Tuning a nanobody against a Kiloniella helix-turn-helix protein

The starting design is a 124-residue nanobody modelled against a mostly helical surface of an antitoxin Xre-like helix-turn-helix domain-containing protein from Kiloniella. All structures and binding outcomes here are computed, not measured.

The target sequence, possibly one domain of the full protein: MQKLSRCLVVTKAVFRASDNLGLRQEEIARILGLSRMTISRMKKGESLLKEKSKEFELAVLLIQLCHSLDIITGGDDKVSASWIRNPNTTLNEVPLELMYKITGLLCVVNYLNSRRSHL

The starting nanobody: QVQLQESGGGLVQAGGSLRLSCAASEHAFGLLGMGWFRQAPGKEREFVAAILTFDDSTYYADSVKGRFTISRDNAKRTQYLQMSSLKPEDTAVYYCAALTIRGLNDDPDEYYYWGQGTQVTVSS

Computed backbone of the complex, before any changes:
């Protein structure tokens, strides 16, 4: 019997989150630290993120980012996708540019969680 | 805080049907998925069914495939397990579970949030 696994759920969730944020495969690859070919294979269902890998941890952060932003924007994917591509004065950078670095990705997640908690 | 409350358990004759409900707090809704597990006396908790939030794909244990159907109602923040053709072997405490990734740890208890359970008893 096929069990529901963290690898299956997180792999599916990160691509849904990426679609909601309007990310291209090359951008997803840069955020997760994977090759574009690996991203393409995972999107086709030919492989899964490996549990305990750095890529899995980064995917979790990206999913959290999307979830927090969705709460803040009231579920408007166009607003969310626009937000990550435009300069943010508090972050002093374009969020997407921060998301390409581990420390930057965490900064964006923390920022959004802080904003979410004030709603 | 994720809070899950099961309802709908009870006593039913073999061959009968029962519908379990799981109401989720606002913080639980929007998680990666929801599901059901069950535990018979003296046995380990086993997977029954799950539904993923983002695409509504469903997964079932072989022992219940074709007899049980999982679904959810986003407006009511509730998931359902429709059980049909029940057998005495389905007797167990049924737990609602929510799949979450709040926090970045590998602790299984941090990965699933659990309800209190509802008893289902199937008499022969």
């Amino acid at each position: 019997m096929q069990k529901l696994s963290r690898c299956l759920v997180v792999t599916k969730a990160v691509f849904r989150a990426s679609d909601n944020l309007g990310l291209r495969q090359e951008e997803i690859a840069r955020i997760l630290g994977l090759s574009r070919m690996t991203i393409s294979r995972m999107k086709k269902g030919e492989s899964l993120l490996k549990e305990k890998s750095k890529e899995f941890e980064l995917a979790v952060l990206l999913i959290q980012l999307c979830h927090s932003l969705d709460i803040i924007t009231g579920g408007d994917d166009k607003v969310s996708a626009s937000w990550i591509r435009n300069p943010n004065t508090t972050l002093n950078e374009v969020p997407l540019e921060l998301m390409y670095k581990i420390t930057g990705l965490l900064c964006v997640v923390n920022y959004l969680n802080s904003r979410r908690s004030h709603l | 805080q994720v809070q899950l409350q099961e309802s709908g358990g009870g006593l039913v004759q073999a061959g009968g049907s029962l519908r379990l409900s799981c109401a989720a707090s606002e913080h639980a809704f929007g998680l990666l998925g929801m599901g059901w597990f069950r535990q018979a006396p003296g046995k380990e908790r086993e997977f029954v069914a799950a539904i993923l939030t983002f695409d509504d794909s469903t997964y079932y244990a072989d022992s219940v495939k074709g007899r049980f159907t999982i679904s959810r109602d986003n407006a009511k923040r509730t998931q359902y397990l429709q059980m049909s053709s029940l057998k005495p072997e389905d007797t167990a405490v049924y737990y609602c579970a929510a799949l979450t990734i709040r926090g970045l740890n590998d602790d299984p208890d941090e990965y699933y949030y659990w309800g209190q359970g509802t008893q289902v008893t199937v008499s022969s």

Residues are numbered sequentially along each chain, not by an antibody scheme. All three of the nanobody's binding loops reach the target. In CDR1, L32 rests on target V9. In CDR2, F54 lies against target K12, A13 and R16, D55 forms a salt bridge with that lysine, and Y59 covers target L4 and L8. In CDR3, L99, I101, L104 and Y111 meet target V9, I63, V60 and R6, respectively. Every mutation below is in the nanobody, made on the best design so far.

The first mutant carries L99I, changing the CDR3 leucine that sits on target V9. Predicted affinity increases greatly, and this becomes the best design so far. I99 only grazes target L4, but elsewhere binder F29 settles against target I71 and binder D62 gains a hydrogen bond to target Q2. Isoleucine branches closer to the backbone than leucine, so it may act by adjusting how the loop sits.

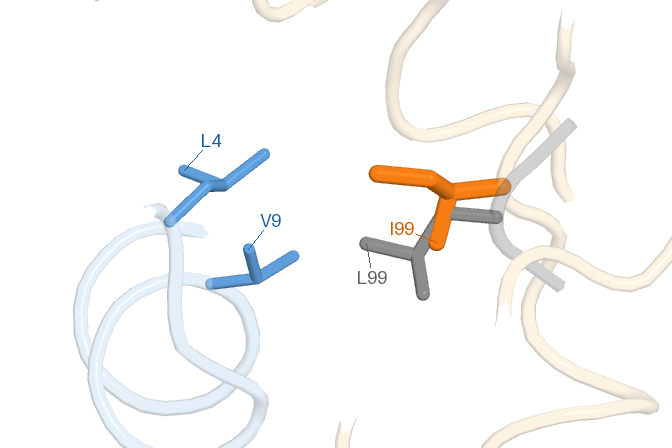
L99I near target L4 and V9, with the old side chain in gray, the new one in orange and target residues in blue. Only one of the repeated predictions is pictured each time, with dashes for its possible hydrogen bonds; the discussion ignores those that don't recur across predictions.

The next mutant pairs L52H with N105E. In CDR2, L52 lies against target L4 and K12, while N105 in CDR3 brushes target R6, V60 and Q64. The pair is predicted to impair binding severely, and no reliable bound structure emerges. A polar histidine may be a poor match for the carbon chains that leucine touched, though the new glutamate could also be responsible.

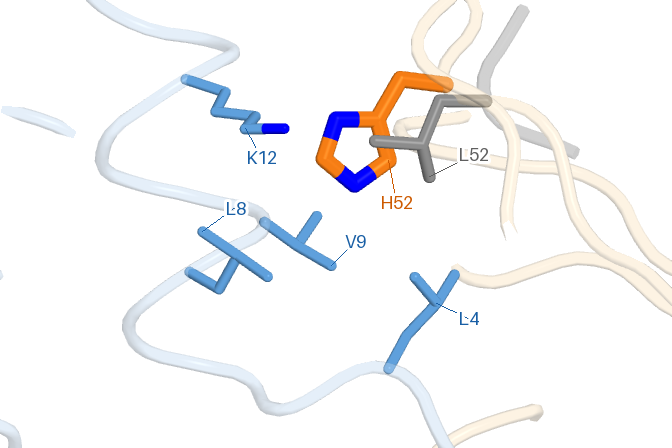
L52H beside target L4, L8, V9 and K12.

S57Y and I101F introduce two aromatic rings. S57 in CDR2 lightly touches target K12, and I101 sits against target I63 and Q64. This mutant is a far poorer predicted binder. Its placement on the target is uncertain, so crowding by one of the rings is only a guess.

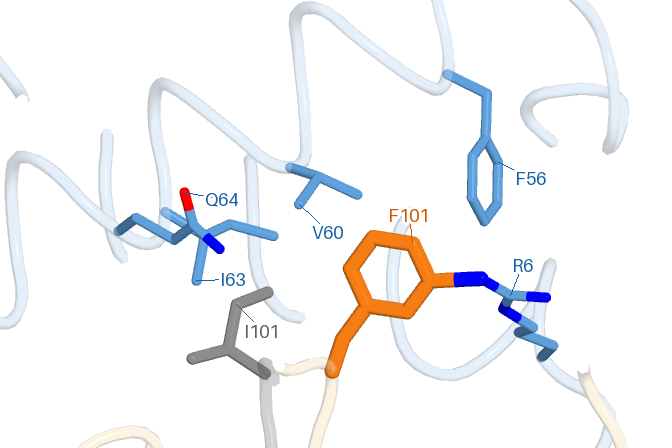
I101F with target F56, V60, I63 and Q64.

F29Q and I101Q put glutamine at two hydrophobic positions. F29 in CDR1 contacts target H67, S68, I71 and R116, and I101 contacts target I63 and Q64. Predicted affinity decreases sharply. There is no dependable complex to inspect, but polar amides would plausibly gain less from burial here than the side chains they replace.

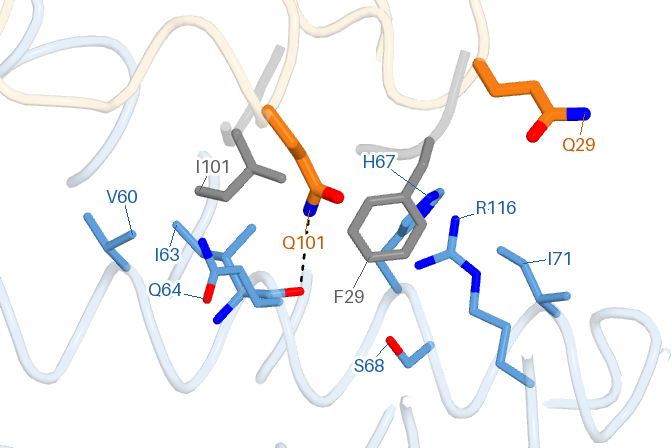
I101Q and F29Q among target I63, Q64, H67, I71 and R116.

L31Y and G103S alter two residues with only glancing contacts, L31 in CDR1 with target H67 and G103 in CDR3 with target R6. The combination is predicted to diminish binding. Y31 still just skims target H67, S103 has no steady partner, and binder F29 loses its packing against target H67, I71 and R116. The tyrosine may disturb its own loop, or replacing glycine may restrict CDR3.

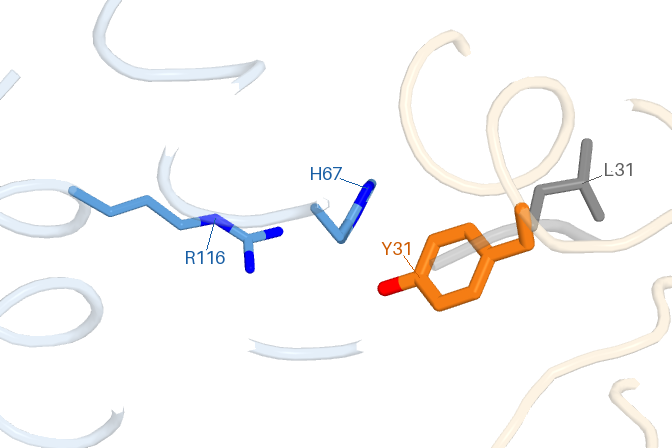
L31Y near target H67 and R116.

G103Y and D109F both fall in CDR3, where G103 grazes target R6 and D109 has no consistent contact. They are predicted to be very harmful. Y103 reaches target N113 and F109 brushes target R6, but the backbone hydrogen bonds from binder F54 to target R16 and from binder L104 to target R6 disappear. Binder F29 also leaves target I71. The new contacts apparently do not repay these losses.

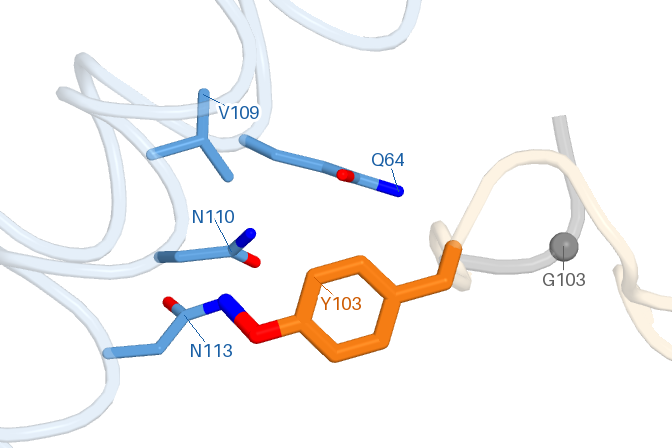
G103Y near target Q64, V109, N110 and N113, with the old binder laid onto the new pose.

N105Q lengthens an amide side chain in CDR3, and Y111F removes a hydroxyl from the same loop. Beforehand, N105 skims target R6, V60 and Q64, and Y111 skims target L4. The mutant is a better predicted binder, so both mutations join L99I. F111 now packs against target R6 and V9, while Q105 only brushes target Q64, and binder D62 loses its hydrogen bond to target Q2. A less polar ring may nestle more easily against valine and the arginine's carbon chain, although the two mutations cannot be credited separately.

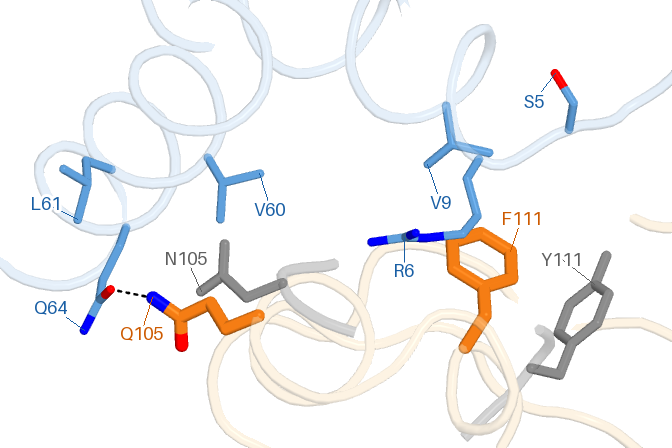
Y111F and N105Q near target R6, V9, V60 and Q64, with the old binder laid onto the new pose.

L32W enlarges a CDR1 residue that lightly touches target V9, and I99L restores leucine where isoleucine now packs against that same valine. Predicted affinity decreases steeply. W32 reaches target I63, L99 keeps the valine contact, and the backbone of binder G103 gains a hydrogen bond to target R6, but binder L104 comes off target V60. Undoing L99I probably contributes, and the bulky tryptophan may add to the cost.

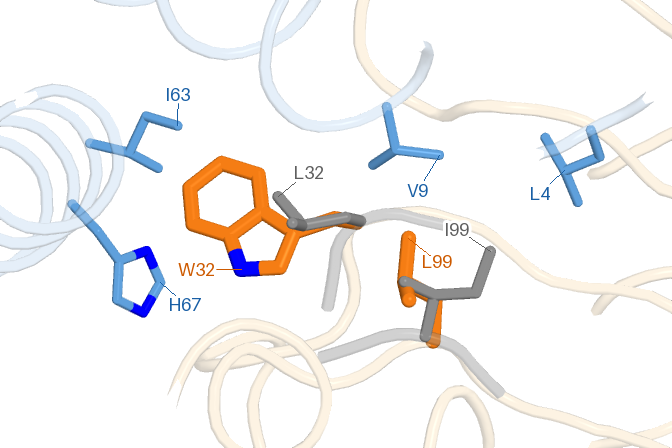
L32W and I99L with target L4, V9, I63 and H67.

Q105F and F111Y come next. Q105 has a faint contact with target Q64, and F111 rests on target R6 and V9. The result is a much poorer predicted binder that cannot be placed with confidence. The restored hydroxyl may weaken packing at binder position 111, and a ring may be too large at 105.

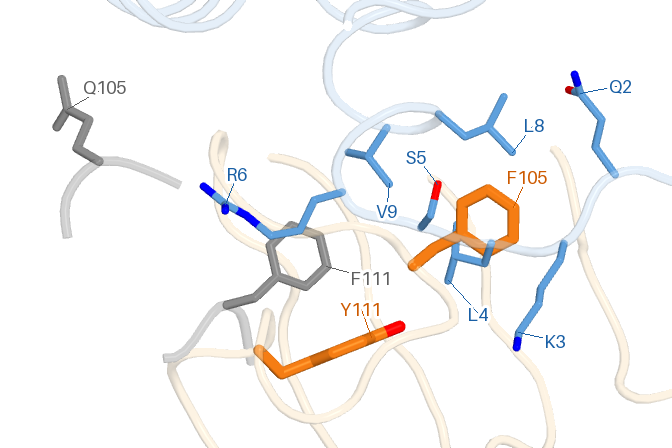
F111Y and Q105F laid onto the earlier design's pose, with target L4, S5, R6 and V9.

F54K changes just the CDR2 phenylalanine, which lies across target K12, A13 and R16 and hydrogen-bonds to that arginine through its backbone. It is predicted to impair binding heavily. The nanobody shifts, and K54 ends up against target N20, with a salt bridge to target D70. Binder D55 switches its salt bridge from target K12 to R16, and binder F29 loses its packing on target H67. Lysine likely fits badly between two positive side chains, whose carbon stems offer a ring a good resting place.

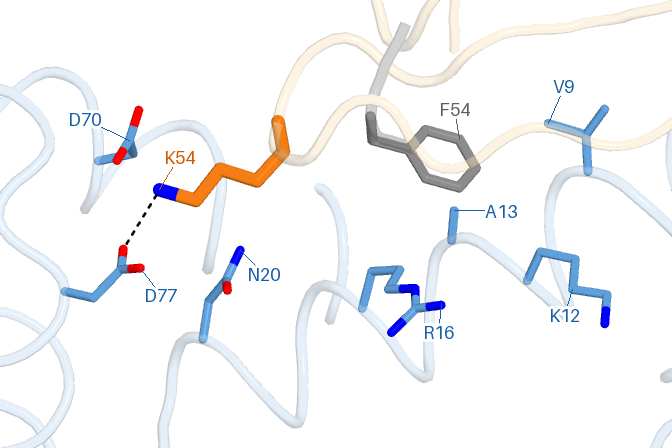
F54K with target K12, A13, R16, N20 and D70.

D55Y and I101Y place tyrosines in CDR2 and CDR3. D55 pairs with the charge of target K12, while I101 contacts target I63, Q64 and H67. Together they are predicted to diminish binding drastically, and no trustworthy pose results. Tyrosine cannot replace a salt bridge, and binder position 101 may favor a compact hydrophobic side chain.

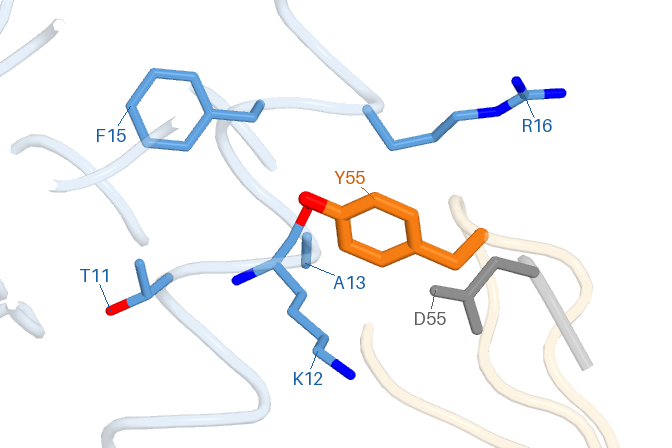
D55Y beside target T11, K12, F15 and R16.

A28L and Y112Q lie at the margins of the interface. A28 in CDR1 has no steady contact, and Y112 in CDR3 just reaches target L4. The pair is predicted to boost binding and is carried into the best design so far. Neither new side chain holds a target contact, so direct interactions do not explain the gain. Elsewhere, binder L104 packs against target R6, the backbone of binder D107 hydrogen-bonds to that arginine, and binder E110 meets target S5. In exchange, binder F29 loosens from target H67 and R116, and binder L104 from target V60. CDR3 may be settling closer to the target's N-terminal end.

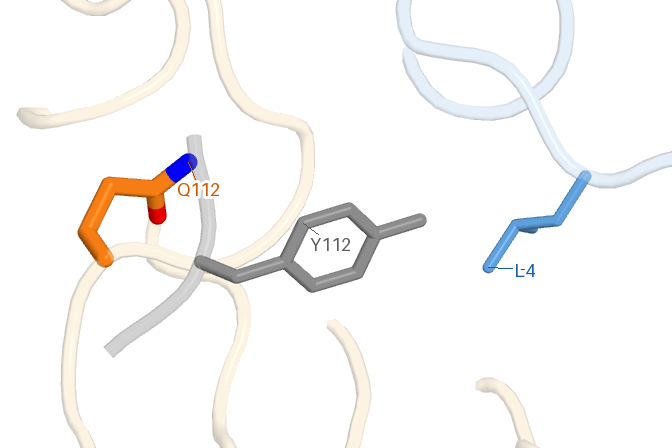
Y112Q near target L4.

L52K and P108E add opposite charges. L52 leans on target K12, and P108 in CDR3 grazes target R6. Predicted affinity decreases by a wide margin, leaving the bound arrangement unresolved. As with histidine, binder position 52 may miss its hydrophobic side chain, and lysine could also repel target K12. Losing the proline might loosen CDR3 as well.

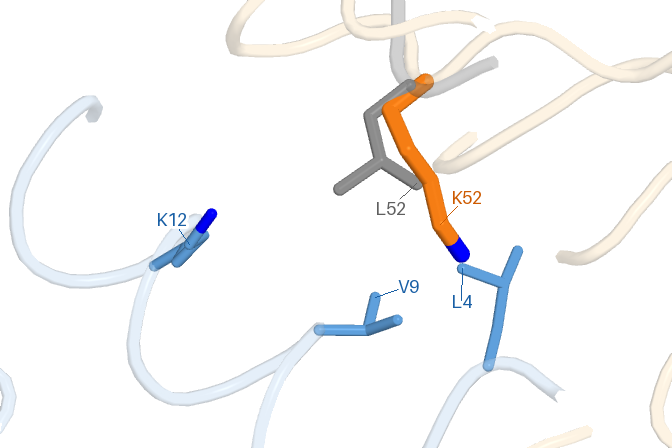
L52K beside target L4, V9 and K12.

F29L and Y59V trade rings for smaller hydrophobic groups. F29 by now only brushes target H67 and R116, whereas Y59 covers target L4 and L8. These mutations are predicted to be highly harmful, with no convincing placement on the target. Valine may be too short to span the two leucines, though F29L could share the blame.

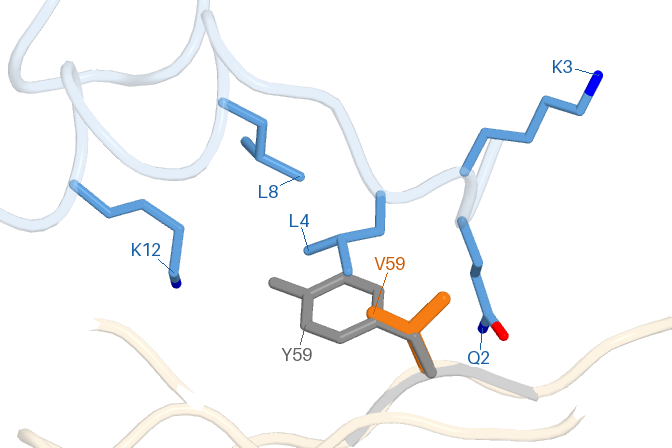
Y59V laid onto the earlier design's pose, near target L4, L8 and K12.

L32W returns, this time with G103A. L32 sits on target V9, and G103 lightly touches target R6. The mutant is predicted to impair binding strongly. W32 spreads across target V9, A13 and I63, and A103 skims target V60 and Q64, but binder I101 loses its packing on target H67 and binder L104 on target R6. Tryptophan may wedge its neighbors away, or CDR3 may need glycine's flexibility.

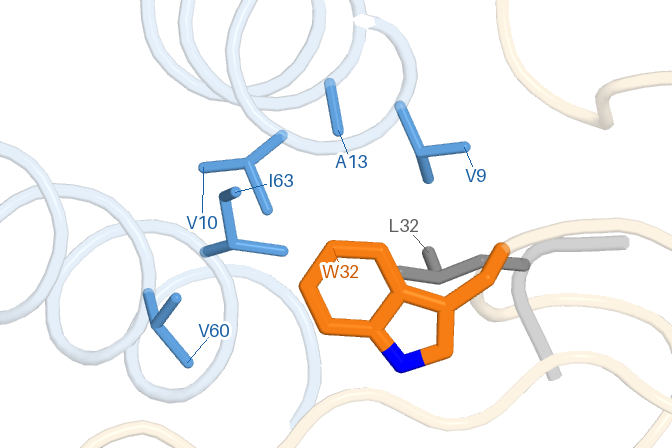
L32W among target V9, V10, A13, V60 and I63.

G30N and F54V change two residues that make backbone hydrogen bonds, G30 in CDR1 to target H67 and F54 to target R16. The F54 ring also covers target K12, A13 and R16. Predicted affinity decreases. N30 both packs against and hydrogen-bonds to target H67, while V54 keeps the old contacts except target K12. Binder L52 gains target V9, and binder I101 trades target H67 for V60. Valine probably covers this patch less fully than phenylalanine, but its effect is not separated from that of G30N.

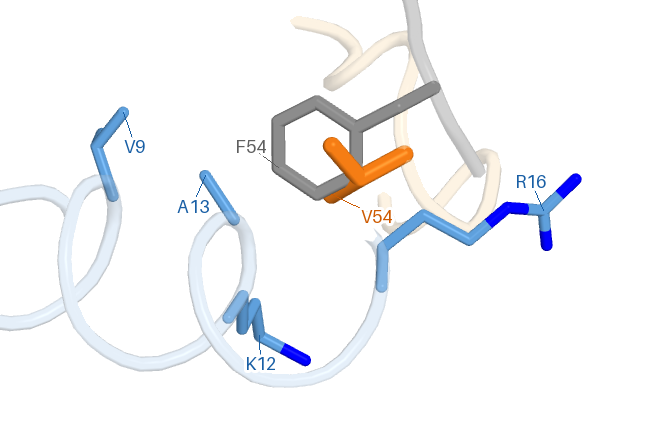
F54V with target V9, K12, A13 and R16.

The best design overall carries A28L, L99I, N105Q, Y111F and Y112Q. It is a far better predicted binder than the starting nanobody, and its interface is modelled with confidence.

Its sequence: QVQLQESGGGLVQAGGSLRLSCAASEHLFGLLGMGWFRQAPGKEREFVAAILTFDDSTYYADSVKGRFTISRDNAKRTQYLQMSSLKPEDTAVYYCAAITIRGLQDDPDEFQYWGQGTQVTVSS

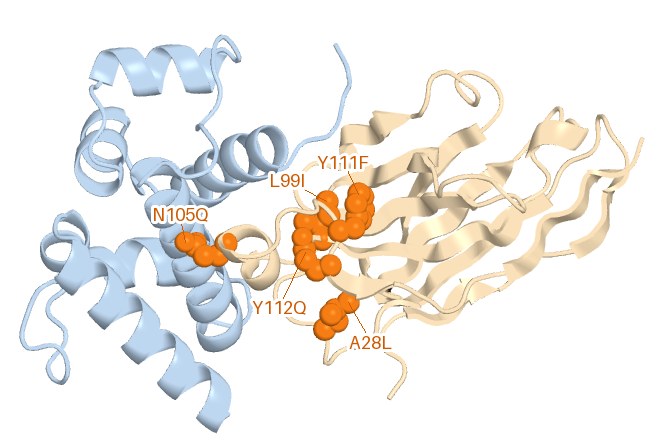
The whole final complex, with the target in pale blue, the binder in pale orange and side chains that differ from the start as orange spheres.

The predictions favor a binder that covers this target's helices with moderately sized hydrophobic side chains. Binder L32 and I99 share target V9, and I101 lies against target I63, Q64 and H67. Isoleucine at binder position 99 is the only gain traced to a single mutation. Around target K12 and R16, the favored CDR2 has leucine at 52, phenylalanine at 54 and a negative charge at 55, with Y59 extending over target L4 and L8.

Target R6 is a hub for CDR3, taking backbone hydrogen bonds from binder L104 and D107 and packing against L104 and E110. Binder F111 rests on target L4 and binder Q105 on target V60, while the backbone of binder G30 holds target H67.

The predictions disfavor lysine at binder position 54 most directly. With the caution that the other mutations came in pairs, they also argue against polar or positive residues at 52, tryptophan at 32, rings or glutamine at 101, smaller side chains at 29, 54 and 59, and replacing D55 or G103. They tend to reward modest changes in and around CDR3, and a larger side chain that touches more of the target can still cost contacts elsewhere.